# Replacements in a minibinder against an Actinomycetes carrier domain-containing protein

The target is a carrier domain-containing protein from Actinomycetes.

Target sequence: MTRETVILRLIYEAIDVVNEGLPPGATLEKAPELALFGAEGRLDSLGLVELLAETELRLQDEFSVSVSLVDDKALSQRNSPFRSVASLANYAAEVLGSELPGRGAGE

Starting binder sequence: SEEEEIERKRIIIEDIIEIIRGIREVLKRSDGDEEIRRELREIRDALASILDELFDGPFSDFDEFFEILRLLRRVVKILMQEVRKRQAQ

Predicted complex (target, then binder):
Amino acid sequence: MTRETVILRLIYEAIDVVNEGLPPGATLEKAPELALFGAEGRLDSLGLVELLAETELRLQDEFSVSVSLVDDKALSQRNSPFRSVASLANYAAEVLGSELPGRGAGE
Amino acid sequence: SEEEEIERKRIIIEDIIEIIRGIREVLKRSDGDEEIRRELREIRDALASILDELFDGPFSDFDEFFEILRLLRRVVKILMQEVRKRQAQ
């Protein structure tokens, strides 16, 4: 199983948790193109932070590292990795690559 | 400065993440207690208001946010103590 596939699974598991707190009909589908936060995003700011909190825990548990998805790079005005599941997954892979030296973000 | 603003936003969001995790732990143990669930919703609403201002608004008074978060963290702690007491009975 590739690192990218594992990260997507963990994000989808975090989405399941967020969906438990959403009203019926407002739940999020599991797709890489799902818009998360921003003008077309499905989450308000609290929903985004809840998703990040759950995703962060799962990443740390799965890869045995201490990582944060909320850092200065993610919060800079020039970069917004929280627009979609795909962008979040790419960002998570980048963060993991910096904590897991060697080949970096390869699979 | 812009760097200081980003750093304070990061700290606030990390504090909120810890409170959210505390809320989830209380919820797991509440077992249908509607008063506790109502109180948890009020805390979540306060967190949502802070986050909305943080993400969409101009510069905010971060000291006020830190004070509110300190109080919300205390309320979550009290609720956790209450649910643990009820489970022991």
């Amino acid at each position: 199983m590739t690192r990218e596939t594992v990260i997507l699974r963990l994000i989808y598991e975090a989405i399941d948790v967020v969906n438990e707190g959403l009203p019926p009909g407002a739940t999020l589908e599991k797709a890489p193109e799902l818009a998360l936060f921003g003008a077309e995003g499905r989450l308000d700011s609290l929903g985004l932070v809840e998703l990040l909190a759950e995703t962060e825990l799962r990443l740390q548990d799965e890869f045995s590292v201490s990582v944060s998805l909320v850092d200065d790079k993610a919060l800079s005005q020039r970069n917004s990795p929280f627009r979609s599941v795909a962008s979040l997954a790419n960002y998570a892979a980048e963060v993991l690559g910096s904590e897991l030296p060697g080949r970096g973000a390869g699979e | 400065s812009e760097e200081e603003e980003i750093e304070r936003k990061r700290i606030i969001i990390e504090d909120i993440i810890e409170i959210i995790r505390g809320i989830r732990e209380v919820l797991k143990r509440s077992d249908g207690d509607e008063e506790i669930r109502r109180e948890l919703r009020e805390i979540r609403d306060a967190l949502a208001s802070i986050l909305d201002e943080l993400f969409d608004g101009p510069f905010s008074d971060f000291d006020e946010f830190f004070e509110i978060l300190r109080l919300l963290r205390r309320v979550v702690k009290i609720l956790m103590q209450e649910v643990r007491k009820r489970q022991a009975q």

All structures and outcomes here come from computation, not from laboratory measurement.

## 1. R21L, V76A and M80L

Replacing binder residues with R21L, V76A and M80L is predicted to diminish binding greatly. In the starting design, R21 on helix 1 forms a salt bridge with target E56, hydrogen-bonds to the backbone of A53 and rests against L57. Leucine can make neither polar interaction, and the mutant has no reliable placement on the target. The other two replacements lie on helix 3, without stable target contacts, but could affect the fold. The starting design stays.

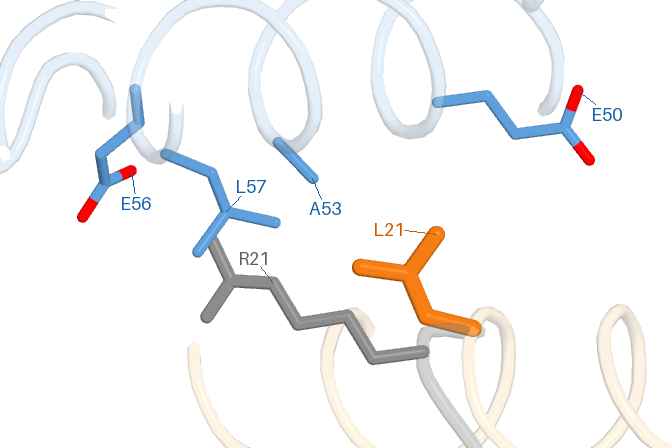
R21L beside target E50, A53, E56 and L57, with the old side chain gray, the new one orange and the target's residues blue. Throughout, dashed lines are the polar contacts of just the one model drawn; the text counts only contacts that most of the models share.

## 2. I6N, R21L and A48V

With I6N, R21L and A48V, the model finds binding far less likely. Besides losing the arginine, the binder trades I6, which lies against target D72, for a polar residue, and enlarges A48 beside target L46. The binding mode is too uncertain to separate these effects, and the mutant is dropped.

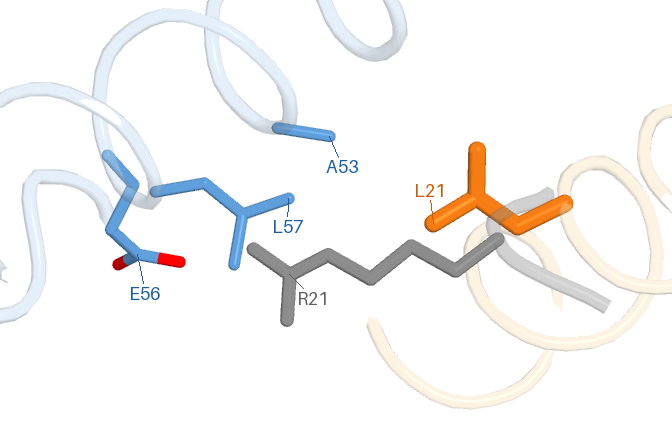
R21L near target A53, E56 and L57, with the mutant laid onto the earlier design's pose.

## 3. I6L, L51E and F55Y

I6L, L51E and F55Y produce a large predicted loss. On binder helix 2, L51 originally contacts target S45, L46 and V49, while F55 meets target F37 and S45. The mutant docks differently, and none of its new side chains holds a contact. A charge on this mostly hydrophobic patch is a plausible cause. The starting design is kept.

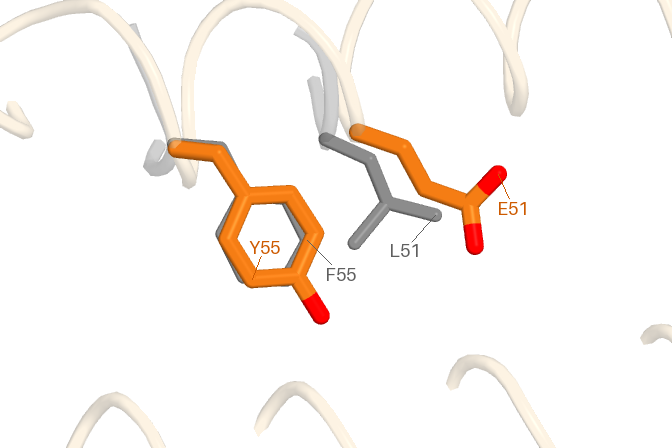
F55Y and L51E, with the old binder laid onto the new pose and no target residue close enough to draw.

## 4. E14F, I17F and R21F

The mutant carrying E14F, I17F and R21F is predicted to bind much worse. All three rings find hydrophobic partners: binder F14 reaches target V70 and L75, F17 reaches F37, L48, V49 and F82, and F21 lies along V49, L52 and A53. However, the binder shifts, losing R21's polar bonds and contacts made by I6, R10 and I13, and its E18 approaches the like-charged target D72. The added bulk seems to disrupt more than it supplies, and is not retained.

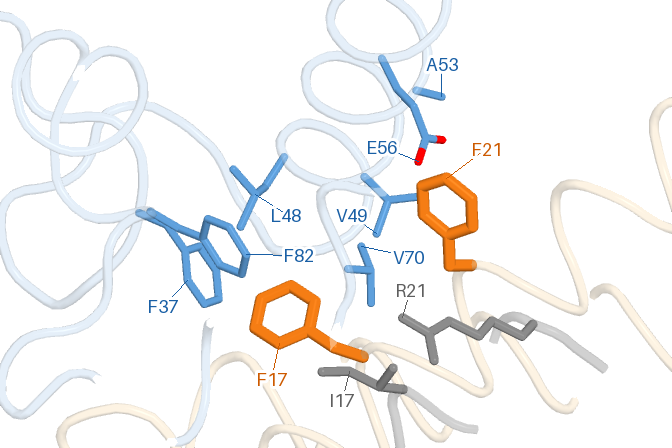
R21F and I17F among target F37, L48, V49, A53, E56, V70 and F82, with the old binder laid onto the new pose.

## 5. I13L and R21E

Together, I13L and R21E are predicted to diminish binding sharply. Binder I13 spans target V49, V70 and L75, whereas leucine keeps only L75 in a displaced pose. Binder E21 has no lasting contact, as might be expected when an acid replaces the partner of target E56. Binder F55 also leaves target F37. Neither replacement is kept.

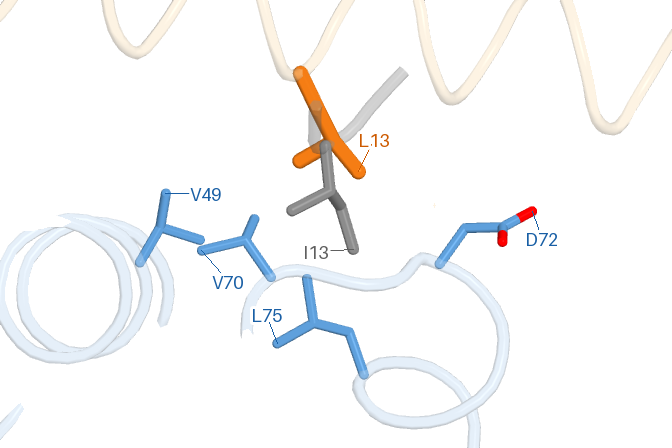
I13L with target V49, V70, D72 and L75.

## 6. R44Q, L47R and F55L

A large predicted loss follows R44Q, L47R and F55L, all on binder helix 2. Glutamine cannot keep R44's salt bridge to target E50, position 47 gains a charge near target L46, and position 55 loses the ring that meets target F37. The model cannot place this mutant with confidence, so the cause is unresolved and the starting design remains.

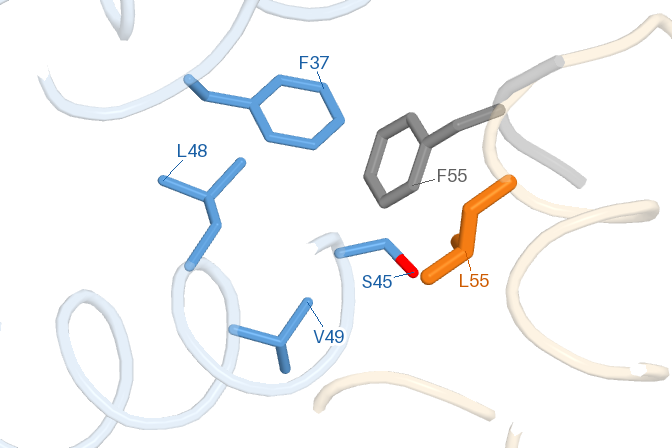
F55L near target F37, S45, L48 and V49, with the mutant laid onto the earlier design's pose.

## 7. E2Q, R21L and L51Y

E2Q, R21L and L51Y leave the binder far less likely to bind, by the model. Binder E2 has no consistent target contact, which points toward the other replacements. One removes the bridge to target E56, and the other puts a bulky phenol where leucine fits against target S45, L46 and V49. No dependable pose emerges, and the mutant is set aside.

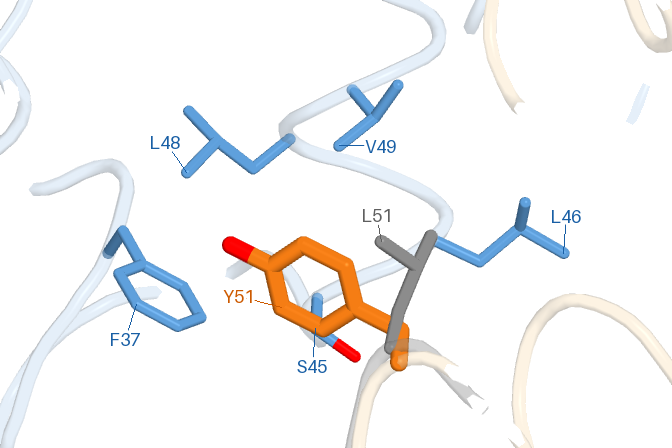
L51Y near target F37, S45, L46, L48 and V49, with the mutant laid onto the earlier design's pose.

## 8. I13L, R24H and L47F

Predicted binding is essentially unchanged by I13L, R24H and L47F. Binder H24 exchanges arginine's salt bridge to target E54 for hydrogen bonds and packing with both E50 and E54. Binder L13 keeps only target V70, and F47, like the leucine before it, just grazes target L46. Since I13L is tolerated here, R21E becomes the likelier cause of the loss in mutant 5. The starting design is still the best design so far.

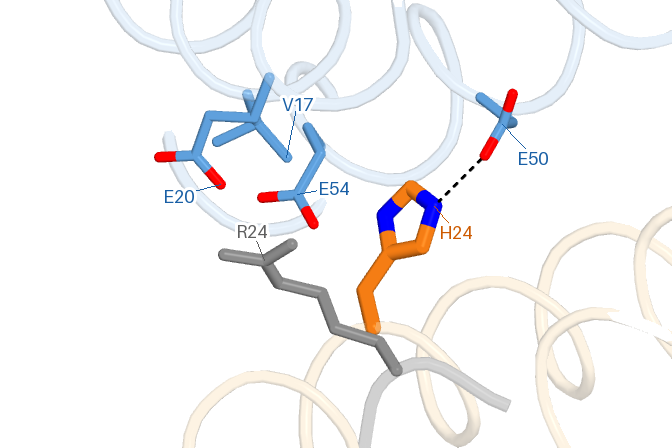
R24H with target V17, E20, E50 and E54.

## 9. I20V, R44Q and F65D

The combination of I20V, R44Q and F65D is predicted to boost binding. The smaller binder V20 keeps its contact with target E50 but gives up L46 and V49. Binder Q44 stays against target L46 without the bridge to E50, and position 65 on helix 3 has no stable contact either way. Binder R21 now packs against target A53, while I13 and I17 leave V49.

These mostly reduced contacts do not explain the gain. They do show that the bridge from binder R44 is dispensable here, shifting suspicion in mutant 6 toward L47R and F55L. All three replacements are carried forward in what is now the best design so far.

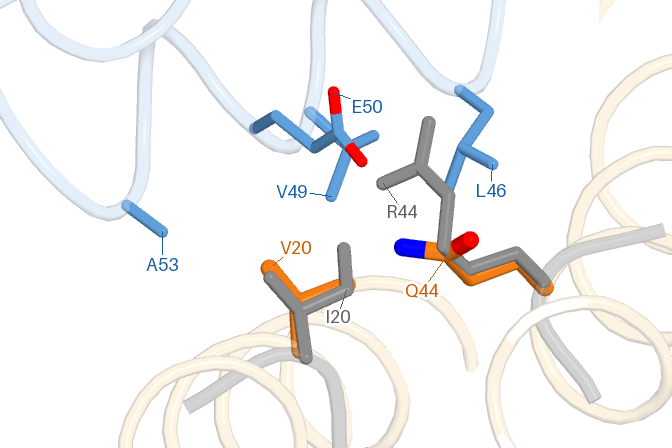
I20V and R44Q with target L46, V49, E50 and A53.

## 10. I13V, R21K and D52F

Relative to mutant 9, I13V, R21K and D52F give a predicted loss. Binder K21 preserves the bridge to target E56 but not the hydrogen bond to the A53 backbone, suggesting that arginine offers more than charge. Binder V13 loses target L75, and F52 cannot make the hydrogen bond from D52 to target S45. Any of these could contribute, and none is kept.

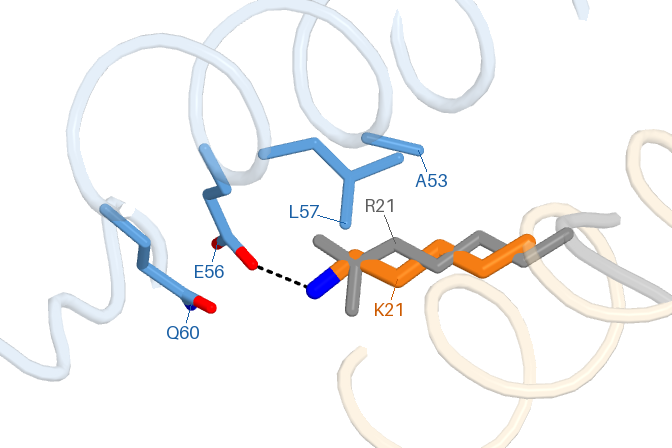
R21K with target A53, E56, L57 and Q60.

## 11. A48R and D52T

A48R with D52T makes no appreciable difference to predicted binding. Binder R48 still lies against target L46 and adds a salt bridge to target D44, while T52 loses the hydrogen bond to target S45. One change may offset the other, or both may matter little. Mutant 9 remains the best design so far.

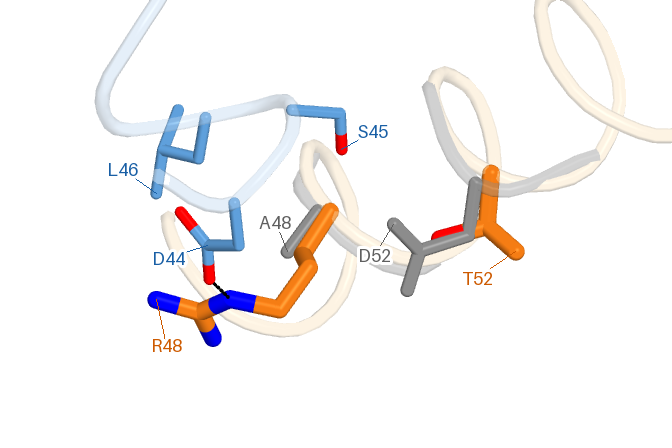
A48R and D52T with target D44, S45 and L46.

## 12. E7R and I17K

The binder is predicted to bind worse with E7R and I17K. The first removes a like-charge pairing with target D72, although the arginine hardly reaches that residue. Binder K17 keeps isoleucine's contact with target A53 and adds a bridge to E56, but binder R24 loses its bridge to target E54. Lysine may be a poor substitute at a packing position, particularly where binder R21 already serves target E56. The pair is discarded.

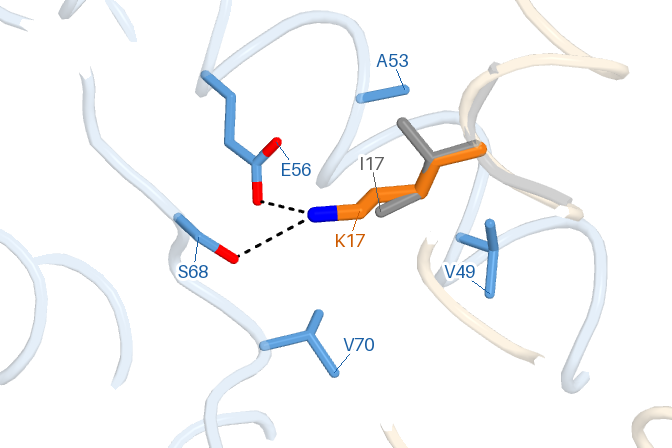
I17K with target V49, A53, E56, S68 and V70.

## 13. K9L and D52N

K9L and D52N are predicted to diminish binding. Binder L9 packs against target L75, which lysine only brushes, and binder N52 retains the hydrogen bond to target S45. The contacts therefore offer no explanation, though both replacements remove a charge. Mutant 9 stays.

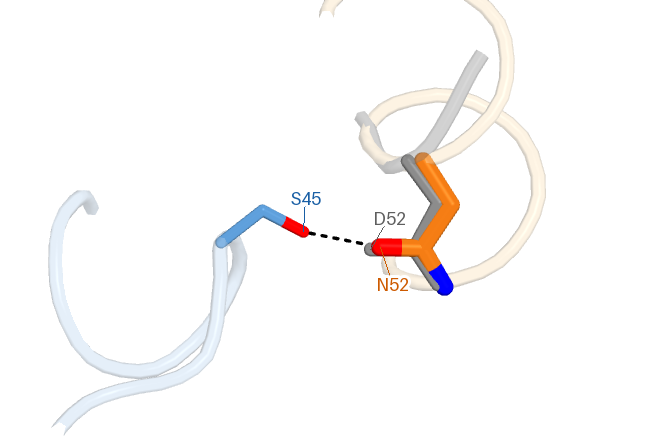
D52N with target S45.

## 14. R10K, Q44S and D52V

By the model, R10K, Q44S and D52V make binding much less likely. Binder R10 bridges to target D72 and packs along D71 and L75, whereas lysine scarcely reaches D72. Binder V52 loses the bond to target S45, although S44 touches S45 and L46. The pose moves, pulling binder I6 off target D72 and S76 and breaking binder R21's backbone bond to target A53. Both helices appear to lose their footing, and the mutant is not kept.

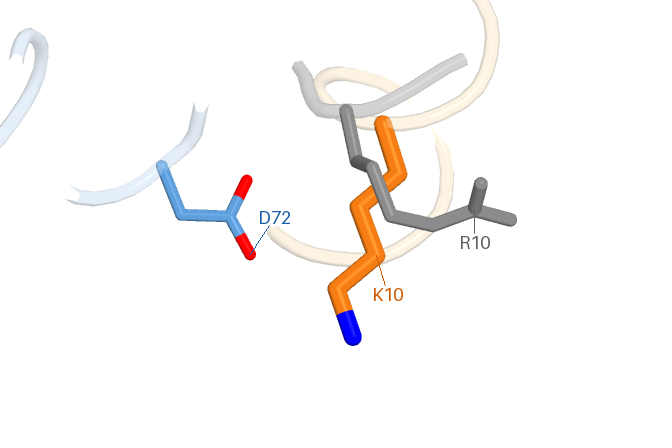
R10K near target D72, with the old binder laid onto the new pose.

## 15. R10K, L51R and D52L

R10K, L51R and D52L bring a large predicted loss. Here binder K10 keeps the bridge to target D72, and L52 has a backbone hydrogen bond with target S45. Binder R51, however, makes none of leucine's contacts, and binder Q44 and A48 both leave target L46. As in mutant 3, a charge at position 51 may be incompatible with this greasy surface. Mutant 9 is retained.

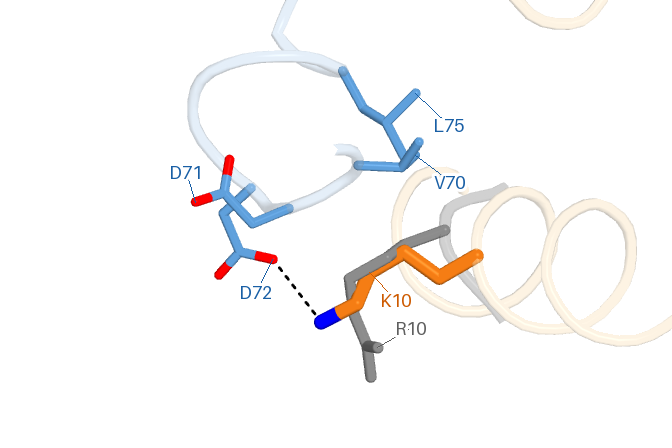
R10K with target V70, D71, D72 and L75.

## 16. E14N and A48S

E14N and A48S yield a predicted gain. In mutant 9, binder E14 hydrogen-bonds to target S68 but sits near the like-charged E56. Neutral asparagine removes that pairing and bonds to the backbone of target V70 instead. Binder S48 touches target L46 just as alanine does. Relief of repulsion is a plausible explanation, although neither replacement is tested alone. Both are carried forward.

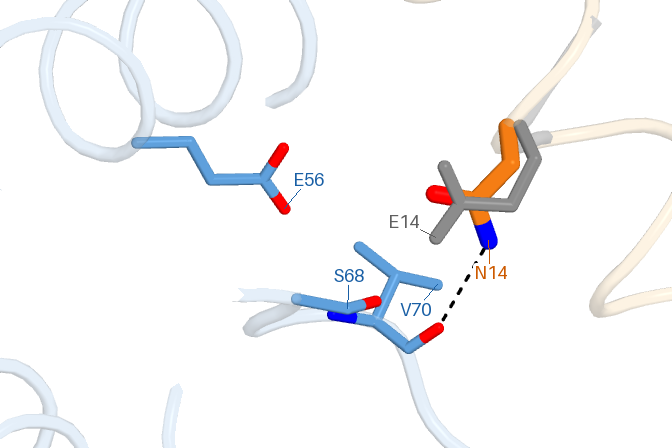
E14N with target E56, S68 and V70.

## The final design and what the target favors

Mutant 16 is the best design overall. It carries E14N, I20V, R44Q, A48S and F65D, has a confidently modelled interface and is predicted to bind better than the starting design.

Final binder sequence: SEEEEIERKRIIINDIIEIVRGIREVLKRSDGDEEIRRELREIQDALSSILDELFDGPFSDFDEDFEILRLLRRVVKILMQEVRKRQAQ

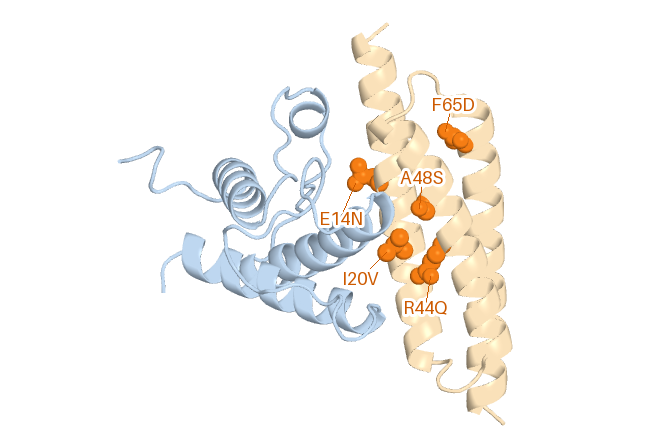
The final complex, with the target pale blue, the binder pale orange and side chains that differ from the start as orange spheres.

Every mutant combines replacements, so preferences at single positions are inferences. On binder helix 1, the predictions favor arginine at 21, where it engages both target E56 and the A53 backbone, and at 10, beside target D72. Every mutant altering either is predicted to bind worse, even with lysine. Aliphatic binder residues at 6, 13, 17 and 20 supply packing. Binder position 14 suits a neutral hydrogen-bonding residue, and position 24 accepts arginine or histidine against the target's glutamates.

On binder helix 2, the predictions favor L51 and F55 over the patch formed by target F37, S45, L46 and V49. They also favor D52 beside target S45, though threonine is tolerated alongside A48R. Binder positions 44 and 48 are more permissive and can contact target L46 with neutral polar side chains.

The predictions argue against a charge or bulky ring at binder position 51, an acid facing target E56, and several aromatics crowded onto helix 1. Extra contacts or salt bridges do not by themselves bring a predicted gain, and both improved designs keep the binder's R10, R21, L51 and F55.